Mutating a nanobody against UPF0147 protein Cmaq_0932

The target is UPF0147 protein Cmaq_0932, from Thermoprotei.

Target sequence: MSSLASNEANEKIAQALYYLERIIHDMGIPRNIRRAASEAARILRNNEMSPGLRASTVVSLLDDALSDPNMPTYSRVLILQIIAVLEQVKDIVG

Starting nanobody, numbered sequentially along the chain: EVQLVESGGGVVQPGGSLRLSCAASGFTFSFYGMYWYRQAAGIERELIASISIRGRTAYVDSVKGRFTISRDNSENTMYLQMNSLRAEDTGLYYCTAFSVLSYGYLSDEEYYYWGQGTLVTVSS

Co-folded model of the target and the binder:
Amino acid sequence: MSSLASNEANEKIAQALYYLERIIHDMGIPRNIRRAASEAARILRNNEMSPGLRASTVVSLLDDALSDPNMPTYSRVLILQIIAVLEQVKDIVG
Amino acid sequence: EVQLVESGGGVVQPGGSLRLSCAASGFTFSFYGMYWYRQAAGIERELIASISIRGRTAYVDSVKGRFTISRDNSENTMYLQMNSLRAEDTGLYYCTAFSVLSYGYLSDEEYYYWGQGTLVTVSS
């Protein structure tokens, strides 16, 4: 893994955290969705986990959240964007 | 009452196998993501495997190819098949449950559930 690839993975994780923070602090989003975003952010910030494990775990957690029929459309779009960004981390680090 | 009960731990020689079970009751199992954590002496608990509601799995690199997480929603049970065990796999194994779905009477404090752990010792 090159230092360039490591920097790219960290940038993608930072992008995911940016979107997650928007969800966490939006009181118009249901509590369970904000809870999922908070847990996702906690996982992504855990530097004792590899970037790949962080990305895979968060993608799985957020994919579960997408099954909630009560999720507002705009939060669904944000979650899909987070998943797409984190799938790029998995591609970078394998 | 919510319960997560781990079983299947024990003493095994390096290269051996164990199958851990986590039996769940008191909540709707199929609505929860399930996780295995491991705690070695003097170290914080680490996530080693996860399985989502939709069956997606993730593993820490040190167990990939050796451990397999699975779930049986009809039995309200999650499993961890551990093959090719090594001394560094020794530790207390906890199952956990986390729900992102909002159903019934769950409060914010009750969206995480933890078991008591089952001990795995790998020694030559």
């Amino acid at each position: 893994m090159s230092s360039l690839a490591s920097n790219e993975a960290n940038e993608k994780i930072a992008q995911a955290l940016y979107y997650l923070e928007r969800i966490i602090h939006d009181m118009g989003i249901p509590r369970n969705i904000r809870r999922a975003a908070s847990e996702a952010a906690r996982i992504l910030r855990n530097n004792e986990m590899s970037p790949g494990l962080r990305a895979s775990t968060v993608v799985s957690l957020l994919d579960d959240a997408l099954s909630d029929p009560n999720m507002p459309t705009y939060s669904r779009v944000l979650i899909l964007q987070i998943i797409a960004v984190l799938e790029q981390v998995k591609d970078i680090v394998g | 009452e919510v319960q997560l009960v781990e079983s299947g731990g024990g003493v095994v020689q390096p290269g051996g196998s164990l199958r851990l079970s986590c039996a769940a009751s008191g909540f709707t199992f199929s609505f929860y993501g399930m996780y295995w954590y491991r705690q070695a002496a003097g170290i914080e608990r680490e996530l080693i495997a996860s399985i989502s509601i939709r069956g997606r799995t993730a593993y820490v690199d040190s167990v990939k190819g050796r451990f397999t997480i699975s779930r049986d929603n009809s039995e309200n049970t999650m499993y961890l098949q551990m093959n090719s065990l090594r001394a560094e796999d020794t530790g207390l194994y906890y199952c956990t449950a986390f729900s992102v779905l909002s159903y019934g009477y769950l409060s914010d404090e009750e969206y995480y559930y933890w078991g008591q752990g089952t001990l795995v010792t790998v020694s030559s």

All structures and outcomes here are predicted, and none is measured.

The first mutant is R54Y. In the binder's CDR2 loop, Arg54 forms a salt bridge with target Asp63 and a backbone hydrogen bond to target Asp64. Per the model, R54Y probably impairs recognition severely. No reliable bound arrangement emerges, perhaps because this design depends on the charge pair.

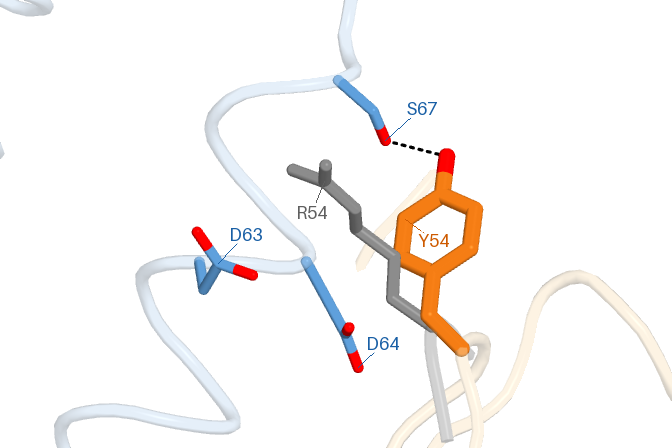
R54Y near target Asp63, Asp64 and Ser67, with the old side chain gray, the new one orange and target residues blue. In every panel, a dashed line is a polar contact in that particular model; the text counts only contacts that most of the models share.

F98R replaces a CDR3 phenylalanine that lies against target Glu39 and Leu61. With F98R in place, predicted binding falls sharply. The model cannot place the binder with confidence. Although arginine could in principle pair with the glutamate, its charge probably suits the neighboring leucine poorly.

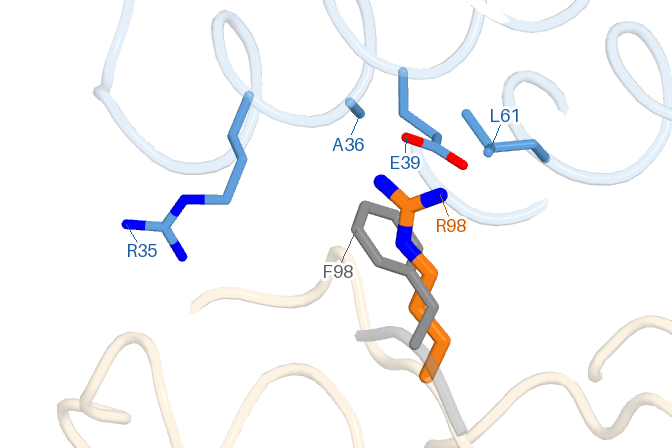
F98R near target Arg35, Ala36, Glu39 and Leu61.

The next mutant combines S52A, F98G and Y112L. Binder Ser52 rests on target Ser60, Phe98 meets target Glu39 and Leu61, and Tyr112 grazes target Glu39 and Arg42. Judged against the starting design, the trio confers greatly diminished predicted binding. No dependable complex results. Losing the phenylalanine ring is a plausible cause, but the effects cannot be separated.

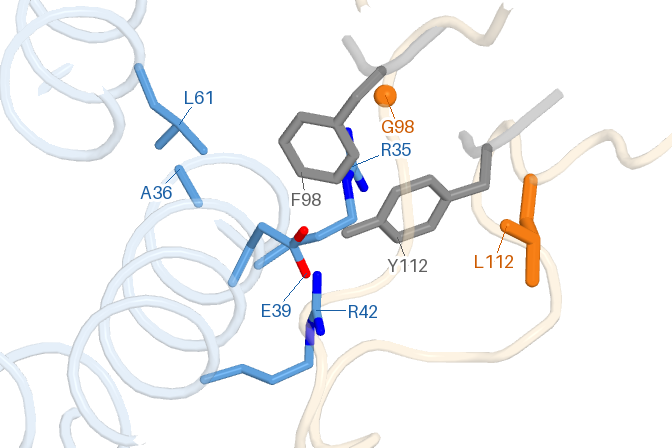
F98G and Y112L, laid onto the earlier design's pose, near target Glu39, Arg42 and Leu61.

T57A, V100P and L101G also come together. Binder Thr57 has no lasting contact, while Leu101 touches target Asp68. Binder Val100 makes a backbone hydrogen bond to target Asn32 and sits among target Ala36, Leu61, Asp64 and Ala65. For this combination, modelled binding gets much worse. The binder's placement becomes uncertain. Proline lacks an amide hydrogen and glycine adds flexibility, so either might disturb CDR3.

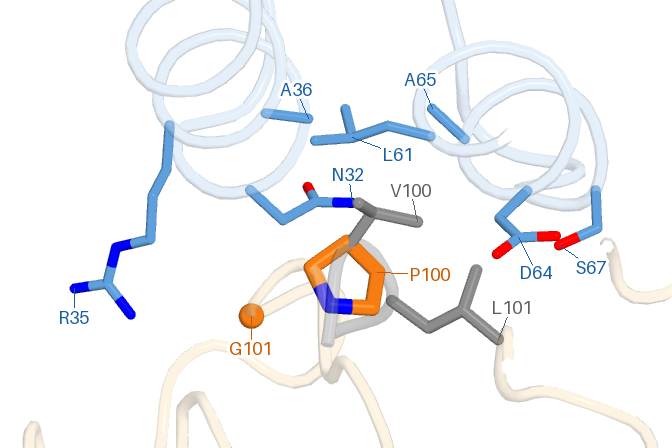
V100P and L101G near target Asn32, Ala36, Leu61, Asp64 and Ala65.

S102G removes a CDR3 side chain that only brushes target Asn32 and Asp68. The model suggests that it probably leaves recognition intact. Glycine makes no persistent contact, and the serine seems to contribute little. The starting design remains the best design so far.

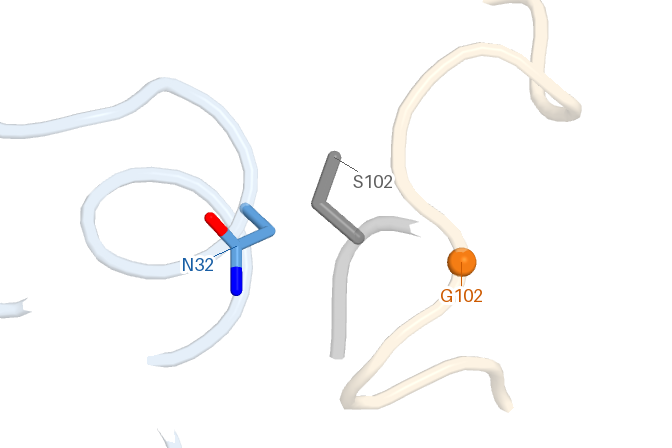
S102G near target Asn32.

R54M returns to the binder arginine that pairs with target Asp63. With methionine in place, computed binding drops steeply. No convincing complex is found. Methionine is long but uncharged, so this result, like that for tyrosine, suggests that the starting design needs the salt bridge.

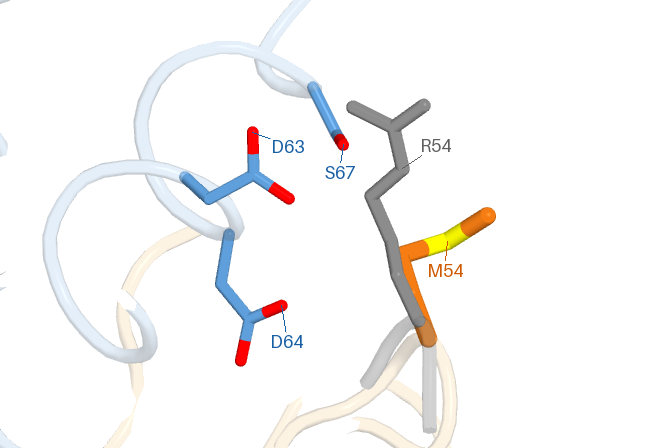
R54M near target Asp63, Asp64 and Ser67.

The next mutant carries S52N, R54Y and A58V, all in CDR2. The original residues meet a target helix, Ser52 at target Ser60, Arg54 at target Asp63 and Asp64, and Ala58 at target Ser56. Compared with the starting design, the set confers improved predicted binding, and all three mutations are carried forward.

Binder Asn52 now hydrogen bonds to target Ser60, including its backbone, and to target Asp63 and Asp64. Binder Tyr54 lies against target Asp63 and Ser67, and Val58 reaches target Thr57 as well as Ser56. Since R54Y alone is strongly unfavorable, its effect evidently depends on its companions. The asparagine's hydrogen bonds may make the salt bridge dispensable, although no mutant separates their contribution from the valine's.

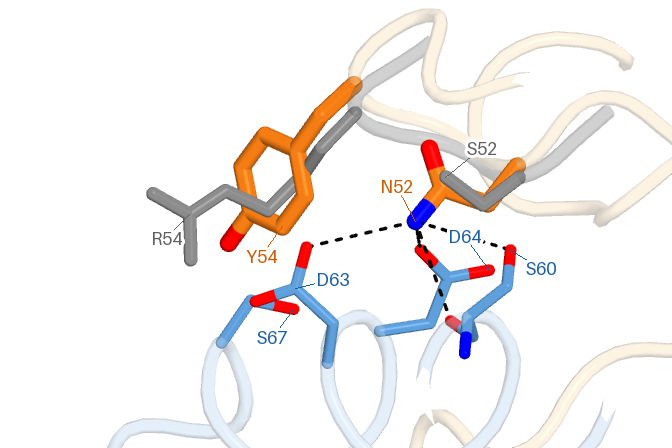
R54Y and S52N near target Ser60, Asp63, Asp64 and Ser67.

R56L changes a CDR2 arginine that touches target Ser60 and pairs with target Asp63, while lying near the like charge of target Lys90. When it comes to this mutation, predicted binding gets worse. Leucine keeps the serine contact but cannot form the salt bridge, and binder Val58 loses target Thr57. The attraction to the aspartate may outweigh any repulsion from the lysine.

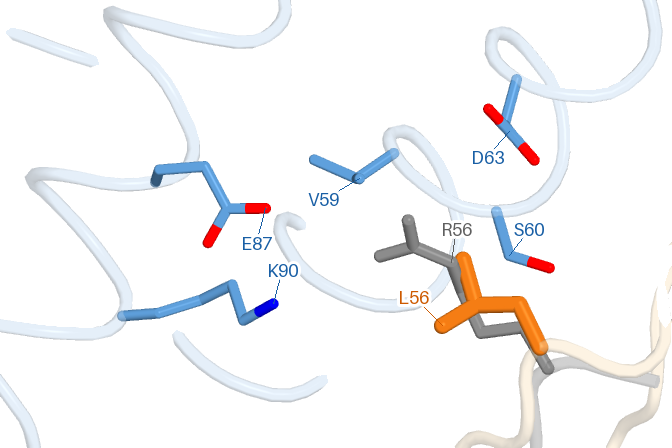
R56L near target Ser60, Asp63, Glu87 and Lys90.

V100A shortens the CDR3 side chain that sits among target Ala36, Leu61, Asp64 and Ala65. According to the model, it probably enhances recognition, and this mutant becomes the best design so far. Alanine keeps the backbone hydrogen bond to target Asn32 and still touches target Asp64 and Ala65, while binder Phe98 gains target Ala36. A smaller residue may let that ring settle closer. The gain comes even though binder Asn52 loses a hydrogen bond to target Ser60 and binder Val58 loses target Thr57.

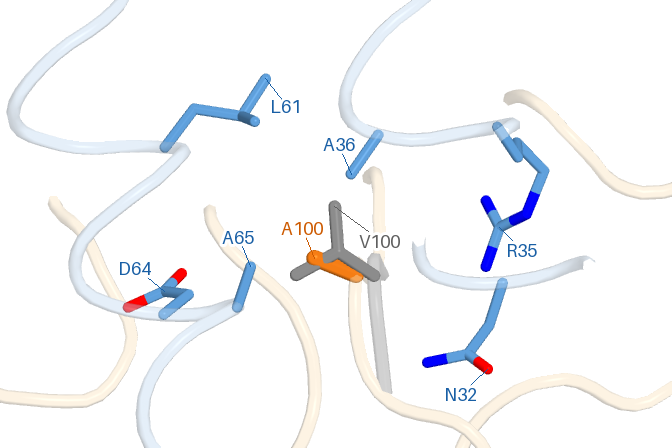
V100A near target Asn32, Ala36, Leu61, Asp64 and Ala65.

A100L enlarges the new alanine, which lies against target Asp64 and Ala65. With leucine in place, expected binding falls a long way. It reaches target Ala36, Leu61 and Ala65, but binder Phe98 loses target Ala36, and the binder's framework residue Leu47 loses target Thr57. The larger side chain appears to gain its contacts at the expense of others.

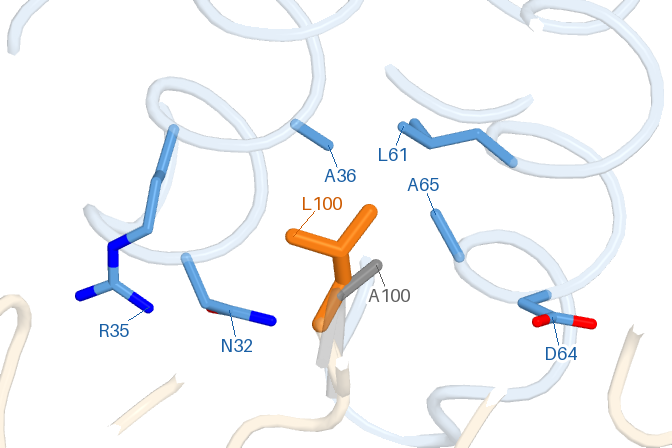
A100L near target Asn32, Ala36, Leu61, Asp64 and Ala65.

Y103L replaces a CDR3 tyrosine resting on target Pro69. Judged against the best design so far, it confers diminished binding in the model. Leucine instead lies against target Asn32, Arg35 and Ala36. It and binder Leu106 make backbone hydrogen bonds to that arginine, and binder Asp108 forms a salt bridge with it. However, binder Ala100 loses its bond to target Asn32, and binder Phe98 loses target Ala36. The loop seems to rearrange, giving up contacts worth more than those it gains.

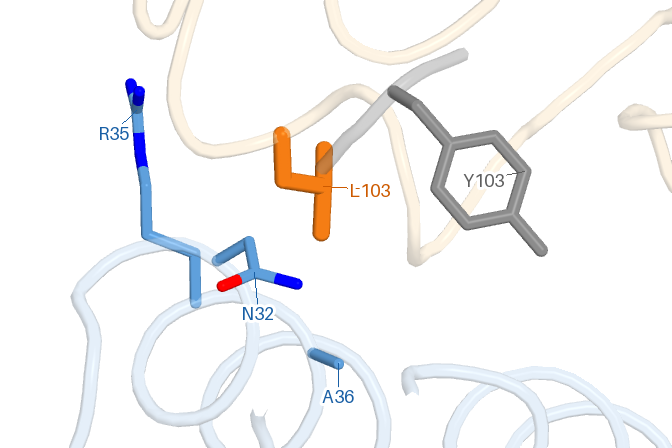
Y103L, with the old binder laid onto the new pose, near target Asn32, Arg35 and Ala36.

I53R alters a CDR2 isoleucine that presses against target Asp64 and makes a backbone hydrogen bond to it. Here, predicted binding gets far worse. Arginine preserves both interactions and adds a hydrogen bond to target Ser67, while binder Asp108 gains contacts with target Arg31 and Arg35. These contacts do not explain the decline.

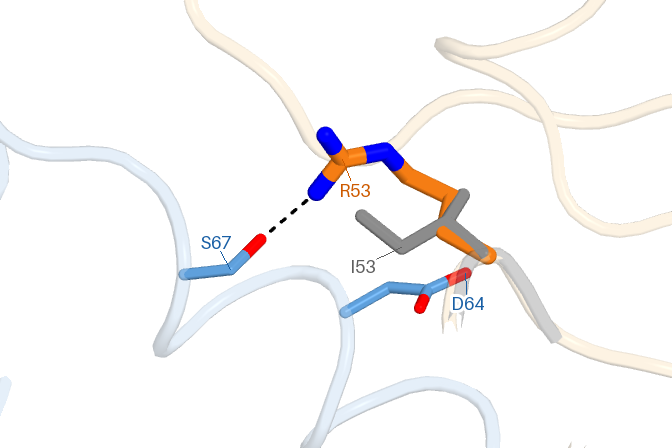
I53R near target Asp64 and Ser67.

A100F puts an aromatic ring where the binder's alanine meets target Asp64 and Ala65. Per the model, it probably impairs recognition greatly. The backbone hydrogen bond to target Asn32 survives, but the close packing disappears. Together with the valine and leucine results, this suggests a site with little room.

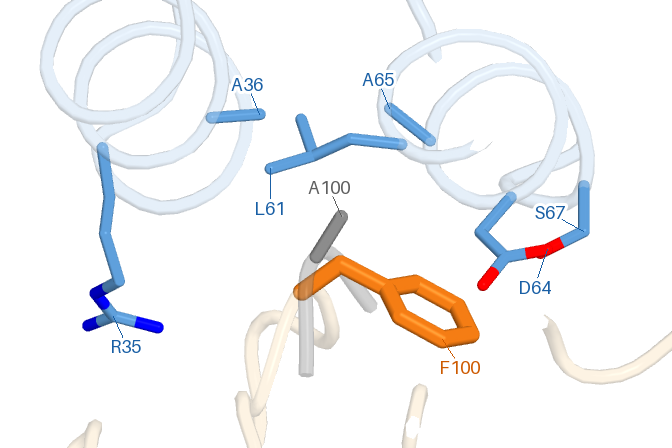
A100F near target Ala36, Leu61, Asp64 and Ala65.

Another mutant joins Y35K, Y54F and V58T. Binder Tyr35, in CDR1, skims target Thr57 and Leu61, Tyr54 contacts target Asp63 and Ser67, and Val58 touches target Ser56. With these mutations in place, computed binding falls drastically. The model finds no trustworthy arrangement. A new charge near the target's leucine could be costly, but no single mutation can be blamed.

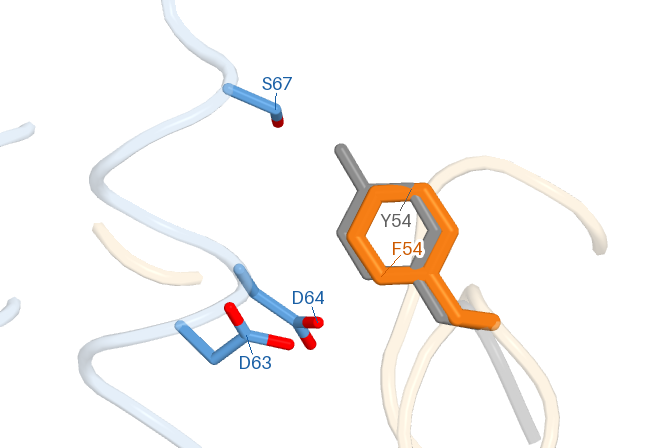
Y54F, laid onto the earlier design's pose, near target Asp63, Asp64 and Ser67.

V58Y, Y59L and Y105K follow. Binder Val58 sits on target Ser56, Tyr59 lightly touches target Leu53, and binder Tyr105 has no stable partner. Relative to the best design so far, the set confers much weaker predicted binding. The complex is too uncertain to interpret. Tyrosine at position 58 might crowd the target helix, though the other mutations could matter as much.

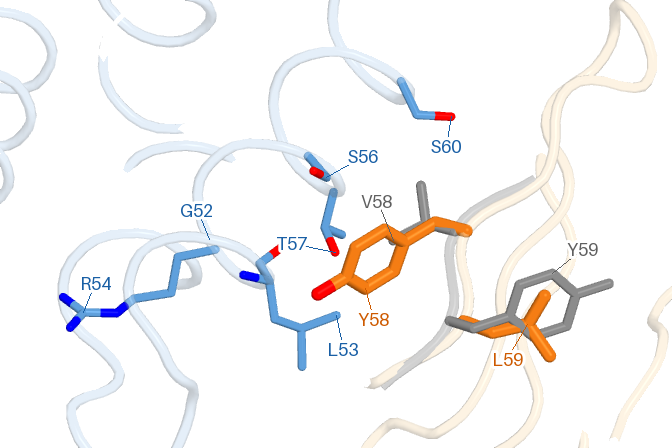
V58Y and Y59L, laid onto the earlier design's pose, near target Leu53, Ser56 and Thr57.

S99T adds a methyl group to a CDR3 residue that makes a backbone hydrogen bond to target Arg35. For this mutant, modelled binding gets better, and the mutation is kept. Threonine has no consistent target contact, but binder Asp108 gains a salt bridge with that arginine. The branched side chain may favor a useful loop shape. The salt bridge alone is an incomplete explanation, since it also appears in poorer mutants.

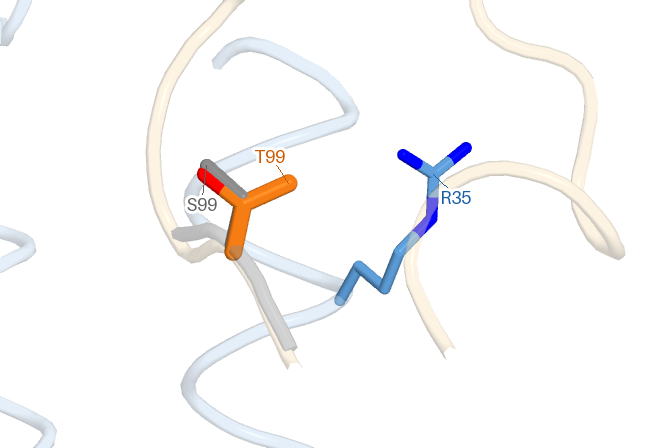
S99T near target Arg35.

Y35F, Y54R and F98L are made together. Binder Tyr35 grazes target Thr57 and Leu61, Tyr54 lies on target Asp63 and Ser67, and Phe98 covers target Ala36, Glu39 and Leu61. In the model, the combination probably impairs recognition, and it is not kept. Binder Arg54 regains its salt bridge with target Asp63 and hydrogen bonds to target Ser67, but Leu98 misses target Ala36 and Phe35 grazes only target Thr57. Reduced packing may outweigh the restored charge pair, although no mutation is isolated here.

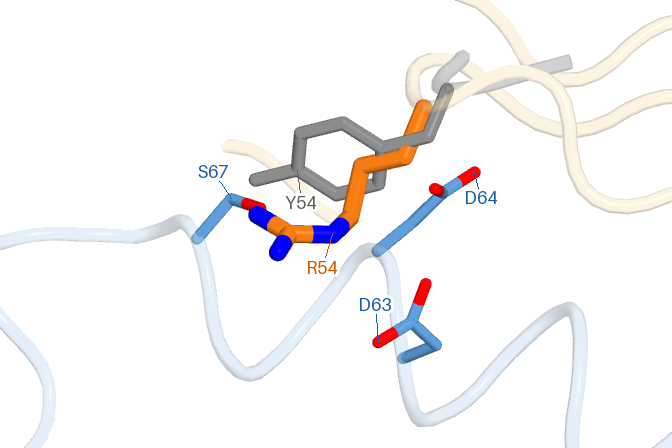
Y54R near target Asp63, Asp64 and Ser67.

The best design overall carries S52N, R54Y, A58V, S99T and V100A. It is predicted to bind far better than the starting nanobody, and its interface is modelled with confidence.

Final sequence: EVQLVESGGGVVQPGGSLRLSCAASGFTFSFYGMYWYRQAAGIERELIASINIYGRTVYVDSVKGRFTISRDNSENTMYLQMNSLRAEDTGLYYCTAFTALSYGYLSDEEYYYWGQGTLVTVSS

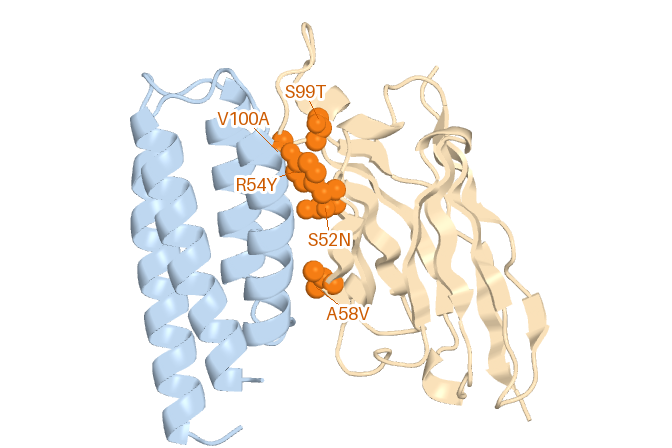
The whole final complex, with the target pale blue, the binder pale orange and side chains that differ from the start as orange spheres.

The predictions favor a binder whose CDR2 meets the target's polar, acidic stretch from Ser56 to Ser67 with both hydrogen bonds and close packing. Binder Asn52, Tyr54 and Val58 are favored as a set, alongside the original Ile53 and Arg56. Without the accompanying mutations, replacing binder Arg54 with a neutral residue is best avoided. The binder's hydrophobic framework residues Leu47 and Val60 extend the interface to target Thr57 and Leu53.

In CDR3, the predictions favor an aromatic Phe98 over target Ala36, Glu39 and Leu61, followed by threonine at 99 and a small alanine at 100 that retains the backbone hydrogen bond to target Asn32. Binder Asp108 supplies a negative charge for target Arg31 and Arg35, and binder Tyr111 rests against the latter, though neither position is tested by mutation. The single changes to avoid in the binder are bulky residues at 100, arginine at 53 or 98, and leucine at 56 or 103, even where they create new contacts.